Exploring a nanobody interface with a Ligilactobacillus phage protein

The target is a phage protein from Ligilactobacillus, or possibly one domain of it. Its site is mostly helical and mixes hydrophobic side chains with polar and charged ones.

Target sequence: MDWEKFFKDVMNWMNAANIMLKNYPIDSAEYWKWVIDTTGRIEKRYDGHPLVVGIMVAIIRYQDEIAQDMIAKKESENAGVGV

Starting nanobody: QVQLQESGGGLVQAGGSLRLSCAASGSTSSILTMGWYRQAPGKEREFVAGIVGRYYKDYADSVKGRFTISRDNDTVYLQMNSLKPEDTAVYYCAASENYLPLRSDDYDYWGQGTQVTVSS

Modelled complex:
């Protein structure tokens, strides 16, 4: 297992995600297809190594949580208008 | 451990609608992926719909446009519209900590199944 190569792949993924988010909302179908496809390629590259899978899952959970927080904040701002 | 409980199955006329629900209980904070599978008599179990987090959804071609998956926390729903006799099957809820097995049988947790019967 080449851990230096793996963590470089993760760093490159995070940089690519920042670029993608300049063009696509975090809750968009386009962004999420990219997220799932690219994290899946990393897991396959390392033959589904359990720690690699665990780290990629954590990254996806973080993206999902940020998207939920952004949607919840937007809905709260909209809901606060009716007084 | 995680337990999955399906509900909402039953008998419906062709062209009708049903809404399936699957509630997860137990150590549910680890669940990333939830999905629906179905098995008709004499056939292999097949993928119907899956959701990763709340935003990535996928559907079998045979149900696309008719079925909608959604998720509210640890409960997943399957809205089934324009039902056909060919949709008759036992529907299974599945859940995983992993996002890759949407179309595979490698899900960590499975429900007991709920019967959906579509009469002509």
């Amino acid at each position: 297992m080449d851990w230096e190569k793996f963590f470089k792949d993760v760093m490159n993924w995070m940089n690519a995600a920042n670029i993608m988010l300049k063009n696509y909302p975090i809750d968009s179908a386009e962004y999420w297809k990219w997220v799932i496809d690219t994290t899946g390629r990393i897991e396959k590259r390392y033959d589904g190594h359990p720690l690699v899978v665990g780290i990629m899952v954590a990254i996806i959970r973080y993206q999902d949580e940020i998207a939920q927080d952004m949607i919840a904040k937007k809905e709260s701002e909209n809901a606060g208008v009716g007084v | 451990q995680v337990q999955l409980q399906e509900s909402g199955g039953g008998l419906v006329q062709a062209g009708g609608s049903l809404r399936l629900s699957c509630a997860a209980s137990g150590s549910t904070s680890s669940i990333l992926t939830m999905g629906w599978y179905r098995q008709a008599p004499g056939k292999e179990r097949e993928f119907v719909a899956g959701i990763v987090g709340r935003y990535y959804k996928d559907y079998a071609d045979s149900v696309k446009g008719r079925f909608t998956i959604s998720r509210d926390n640890d409960t997943v729903y399957l809205q089934m519209n324009s039902l056909k006799p060919e949709d008759t099957a036992v529907y299974y809820c599945a859940a995983s900590e992993n996002y890759l097995p949407l179309r595979s049988d490698d899900y960590d947790y499975w429900g007991q199944g709920t019967q959906v019967t579509v009469s002509s």

All structures and outcomes here are computed rather than measured, so read each binding effect as a prediction. Numbering runs sequentially along each chain. Mutations are always in the binder, and each mutant is made from and compared with the current lead, the best design so far.

Q: Does Leu100Ile, in CDR3, damage the interface?

A: Yes, predicted binding suffers. Leu100 has no lasting contact with the target, yet its isomer leaves the binder without a reliable pose. The contacts do not explain why.

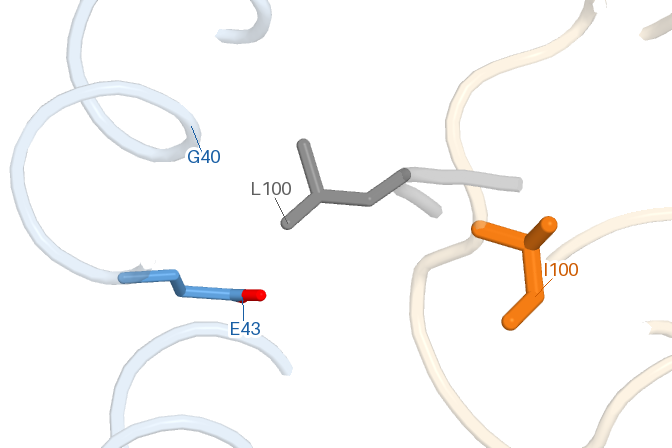
Leu100Ile overlaid on the earlier pose, with the old side chain gray, the new one orange and target Gly40 and Glu43 blue. In every panel, a dashed line is a polar contact in that particular model; a bond that most other predictions lack is treated as absent in the text.

Q: Does Ser29Arg, in CDR1, gain or lose affinity against the current lead?

A: It is predicted to lose affinity. Ser29 grazes target Arg61, and the mutant cannot be placed with confidence. Repulsion between the arginines is one possible cause.

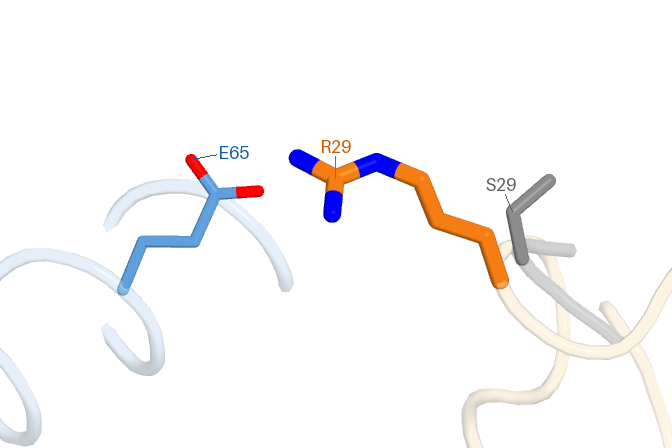
Ser29Arg overlaid on the earlier pose, near target Glu65.

Q: Is Asn98Leu, in CDR3, likely to gain or lose affinity?

A: A loss is expected. Asn98 lightly touches target Val53 and Val57. Leucine might seem suited to these hydrophobic neighbors, but no convincing pose emerges.

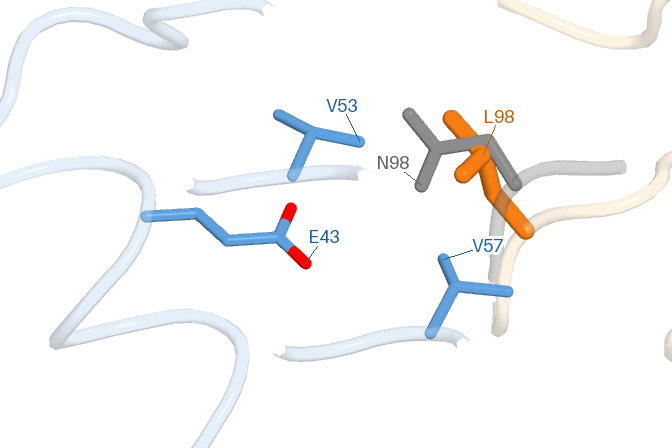
Asn98Leu with target Glu43, Val53 and Val57.

Q: Would the nanobody bind better or worse after Tyr56Val, in CDR2?

A: Worse, by prediction. Tyr56 rests against target Trp32, Lys33 and Ile36. Valine is probably too short to cover that surface, and the binder's placement becomes uncertain.

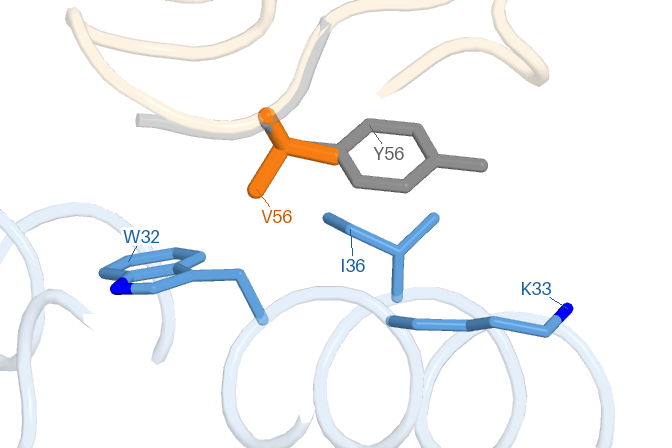
Tyr56Val overlaid on the earlier pose, with target Trp32, Lys33 and Ile36.

Q: Would Tyr99Phe, in CDR3, improve on the current lead?

A: No, it is a predicted setback. Tyr99 leans on target Ile36, and phenylalanine gives no dependable pose despite keeping the ring. The hydroxyl may matter in this design.

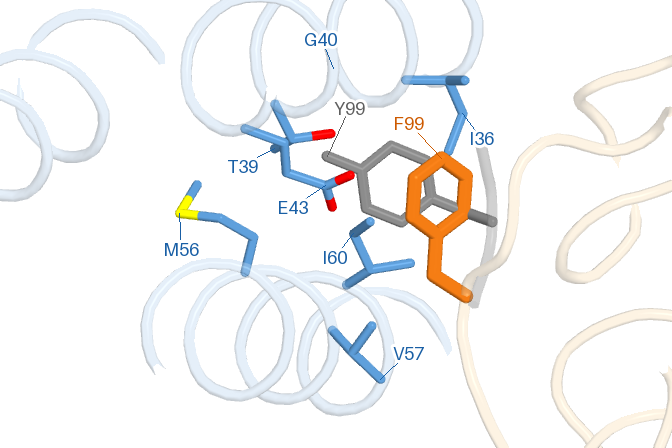
Tyr99Phe with target residues including Ile36, Thr39 and Glu43.

Q: Does Arg54Leu/Tyr99Glu harm the interface?

A: Yes, binding is expected to suffer. In CDR2, Arg54 hydrogen-bonds to target Gln68 and, through its backbone, to target Asp64. Leucine lacks a polar side chain, while glutamate replaces the ring lying on target Ile36 with a charge. Either could account for the unsettled pose.

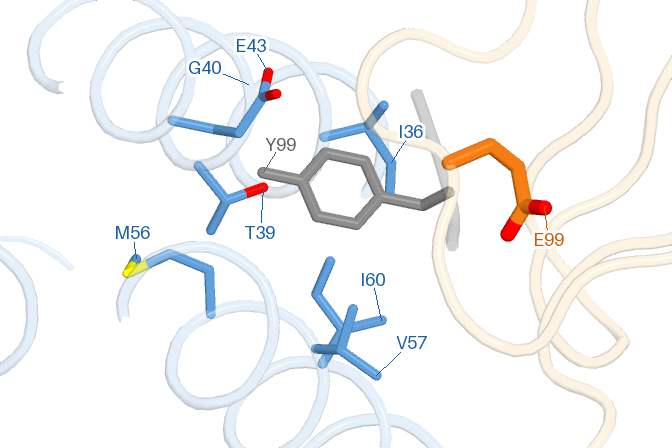
Tyr99Glu with target residues including Ile36, Glu43 and Ile60.

Q: Does Ile31Asn/Arg54Ser gain or lose affinity against the current lead?

A: It loses predicted affinity. Ile31, in CDR1, only brushes target Arg61, while serine probably cannot match the reach of Arg54 toward target Gln68. No trustworthy pose results, and neither mutation can be blamed alone.

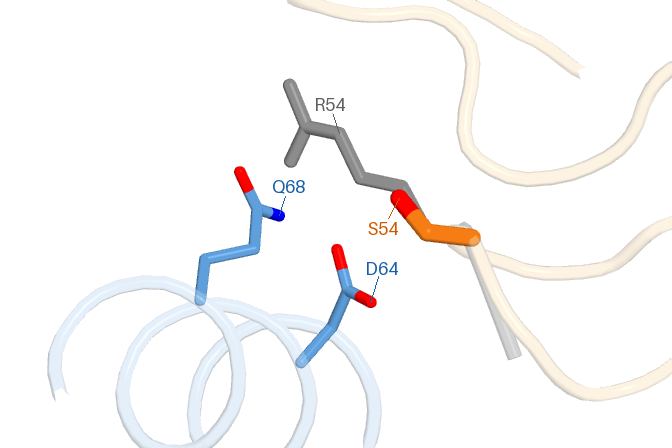
Arg54Ser overlaid on the earlier pose, with target Asp64 and Gln68.

Q: Is Gly53Leu, in CDR2, likely to gain or lose affinity?

A: A large gain is predicted, and this mutant becomes the current lead. Gly53 scarcely reaches target Asp64, whereas leucine nestles against target Ile60, Arg61 and Asp64. It plausibly fills empty space, since even charged residues offer carbon stems to pack against. The pose also shifts, pressing binder Arg54 against target Asp64 and binder Tyr55 against target Ile71.

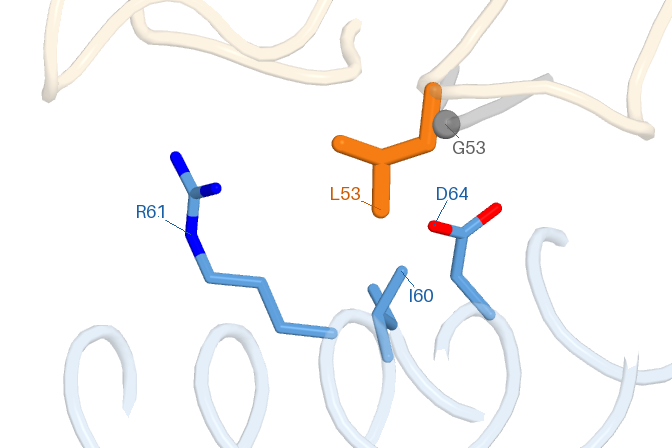
Gly53Leu with target Ile60, Arg61 and Asp64.

Q: Would binding be better or worse after Tyr55Ile/Glu97Leu?

A: Far worse, as modeled. Tyr55, in CDR2, spreads across target Asp27, Trp32, Asp64, Ala67 and Ile71 and hydrogen-bonds to the backbone of target Gln68. Glu97, in CDR3, holds no steady contact. The mutant has no reliable pose, with the missing ring the likelier cause.

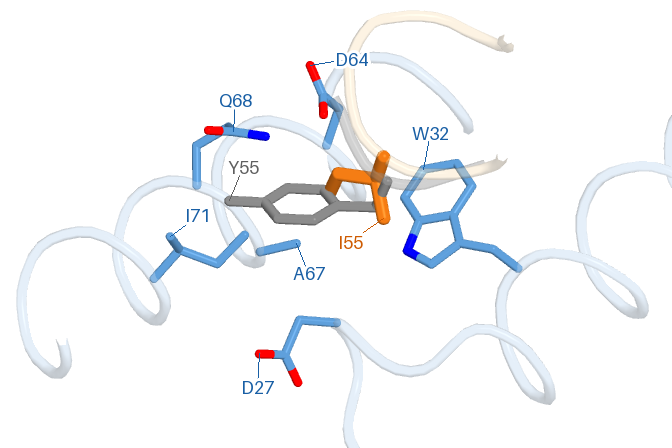
Tyr55Ile with target Asp27, Trp32, Asp64, Ala67, Gln68 and Ile71.

Q: Would switching to Arg54His/Tyr55Ile improve the design?

A: No, the prediction is a setback. His54 hydrogen-bonds to target Asp64 and Gln68 but lacks arginine's salt bridge to Asp64. Ile55 loses touch with target Asp64 and Ile71 and cannot bond to the Gln68 backbone. Elsewhere, binder Tyr99 loses a hydrogen bond to target Thr39.

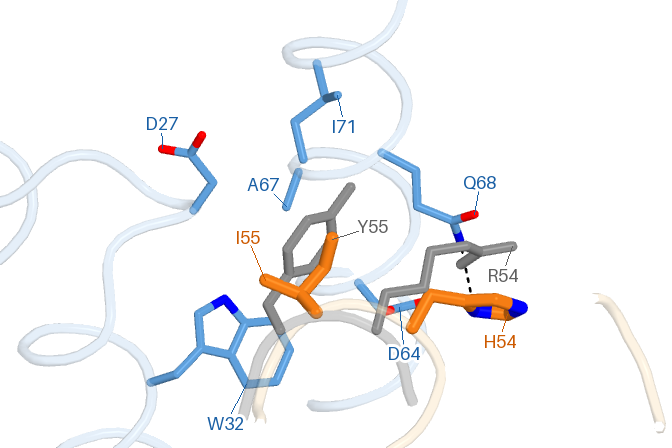
Arg54His/Tyr55Ile with target residues including Trp32, Asp64 and Gln68.

Q: Does Thr33Ser/Arg54His damage the interface?

A: No, predicted binding benefits, and both mutations are carried forward. Position 33, in CDR1, has no stable contact before or after. His54 gives up the salt bridge to target Asp64 and the hydrogen bond to target Gln68, but still packs against both and hydrogen-bonds to Asp64. These contacts do not reveal which mutation helps.

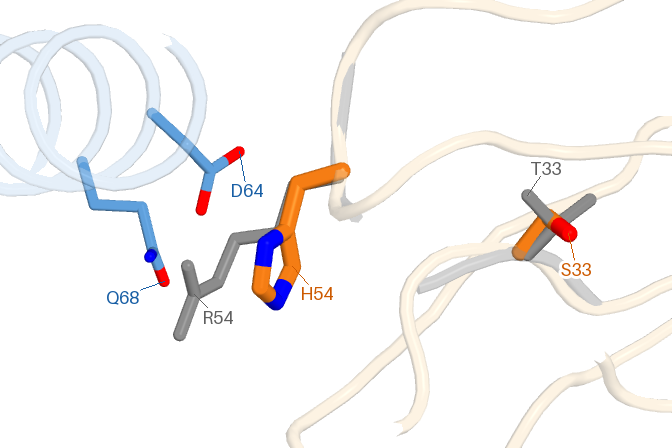
Thr33Ser/Arg54His with target Asp64 and Gln68.

Q: Does Tyr55Ile alone gain or lose affinity against the current lead?

A: It loses a great deal of predicted affinity. Isoleucine still meets target Asp27, Trp32, Ala67 and Gln68, but forfeits Asp64, Ile71 and the bond to the Gln68 backbone. Hydrophobicity apparently cannot replace tyrosine's reach and hydroxyl.

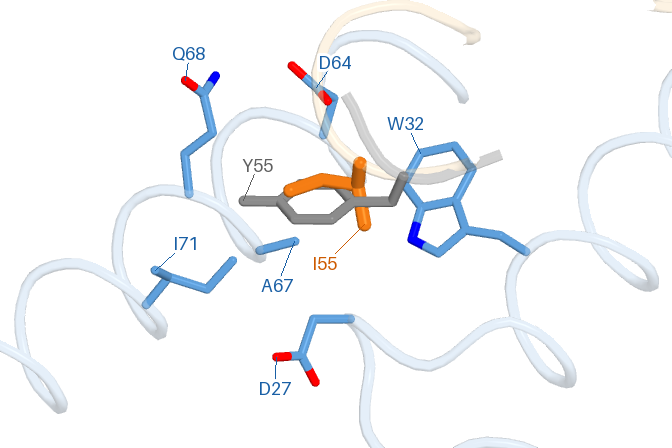
Tyr55Ile with target residues including Trp32, Gln68 and Ile71.

Q: Is Asn98Glu/Leu100Thr likely to gain or lose affinity?

A: Likely neither: computed affinity holds, and the current lead stays. Neither position engages the target steadily before or after, which may explain the tolerance, although binder Ile31 loses its backbone hydrogen bond to target Arg61.

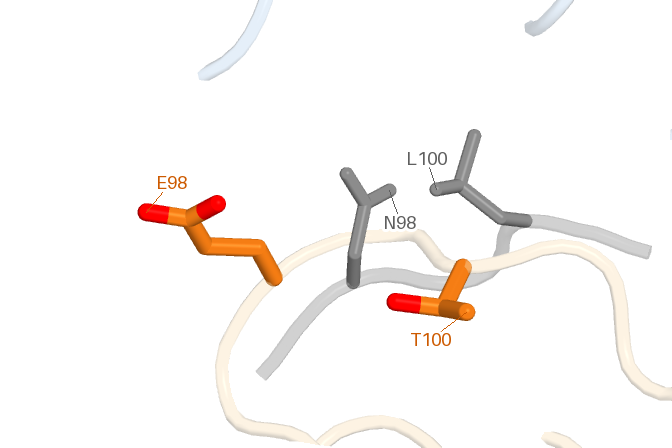
Asn98Glu/Leu100Thr, with no target residue close enough to draw.

Q: Would binding be better or worse after Ser30Arg/Asn98Glu/Tyr99Lys?

A: Better, by prediction, and all three enter the current lead. In CDR1, Arg30 turns a glancing contact with target Arg61 into a backbone hydrogen bond, though like charges come close and binder Ile31 loses its own bond there. Glu98 skims target Val53 and Val57. Lys99 abandons tyrosine's packing on target Ile36, Glu43, Val57 and Ile60 and its hydrogen bonds to Thr39 and Glu43. With so much lost, the contacts do not explain the gain, and no single mutation earns the credit.

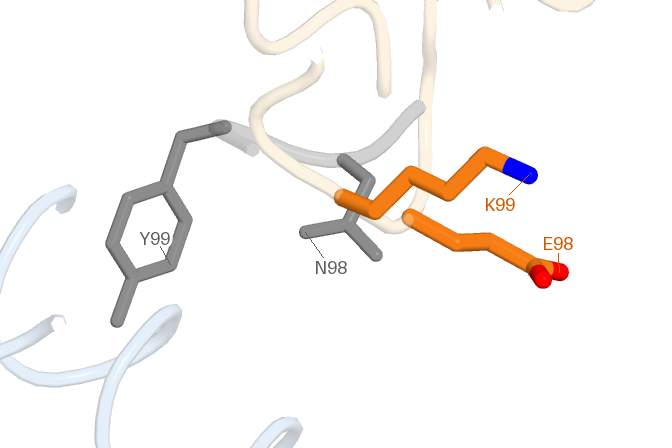
Asn98Glu/Tyr99Lys, with the old binder overlaid on the new pose and no target residue near enough to draw.

Q: Would Leu32Ile/Tyr55Asp/Leu100Met improve on the current lead?

A: No, it is a large predicted setback. In CDR1, Ile32 keeps leucine's contact with target Val57 but loses Arg61. Asp55 retains only target Trp32 from tyrosine's broad footprint and puts a negative charge near target Asp64. Met100 loses faint contacts with target Ile36 and Ile60. Position 55 is the main suspect, though it is not isolated here.

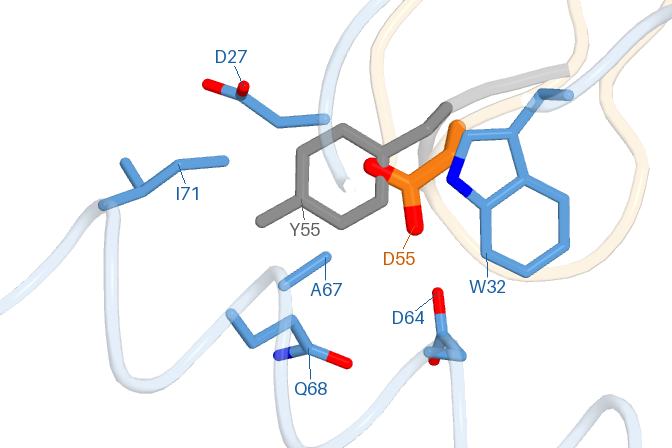
Tyr55Asp with target residues including Asp27, Trp32 and Asp64.

Q: Does Glu97Leu alone harm the interface?

A: No, binding is predicted to benefit, and the mutation is kept. Both residues hydrogen-bond to target Arg61 through the backbone, so the contacts leave the gain unexplained. The result does suggest that Tyr55Ile drove the loss when the two were paired.

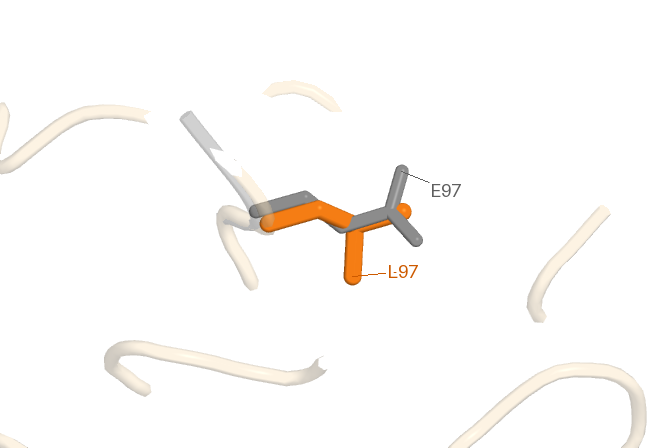
Glu97Leu, with no target residue close enough to draw.

The best design overall is Ser30Arg/Thr33Ser/Gly53Leu/Arg54His/Glu97Leu/Asn98Glu/Tyr99Lys. It has a confidently modeled interface and is predicted to bind far better than the starting nanobody.

Final sequence: QVQLQESGGGLVQAGGSLRLSCAASGSTSRILSMGWYRQAPGKEREFVAGIVLHYYKDYADSVKGRFTISRDNDTVYLQMNSLKPEDTAVYYCAASLEKLPLRSDDYDYWGQGTQVTVSS

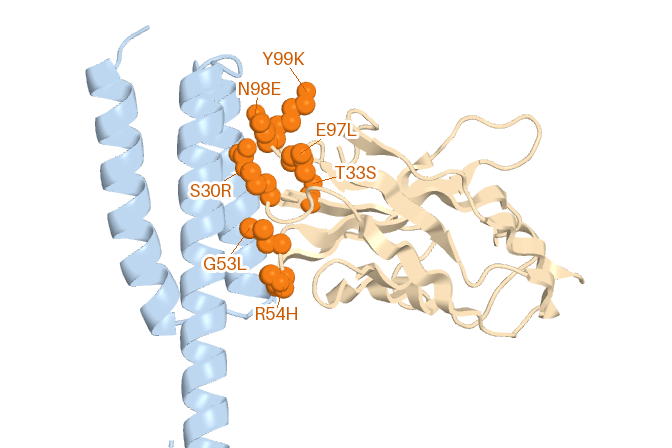
The final complex, with the target pale blue, the binder pale orange and side chains that differ from the start as orange spheres.

For this target, the predictions favor an interface centered on CDR2. They call for leucine at binder position 53, against target Ile60, Arg61 and Asp64, and a hydrogen-bonding residue such as histidine at 54, beside target Asp64. Tyrosines at 55 and 56 cover the surface around target Trp32. In support, binder Val52 and Leu102 meet target Ile36, binder Leu32 lies on target Val57 and Arg61, and the backbones of binder Arg30 and Leu97 bond to that same arginine. At 97, leucine is favored over glutamate.

The predictions argue against smaller aliphatic residues at 55 or 56, and probably against a negative charge at 55. Binder positions 98 to 100 resist change in the starting design but accept polar or charged residues later, so judge them in the context of the design at hand.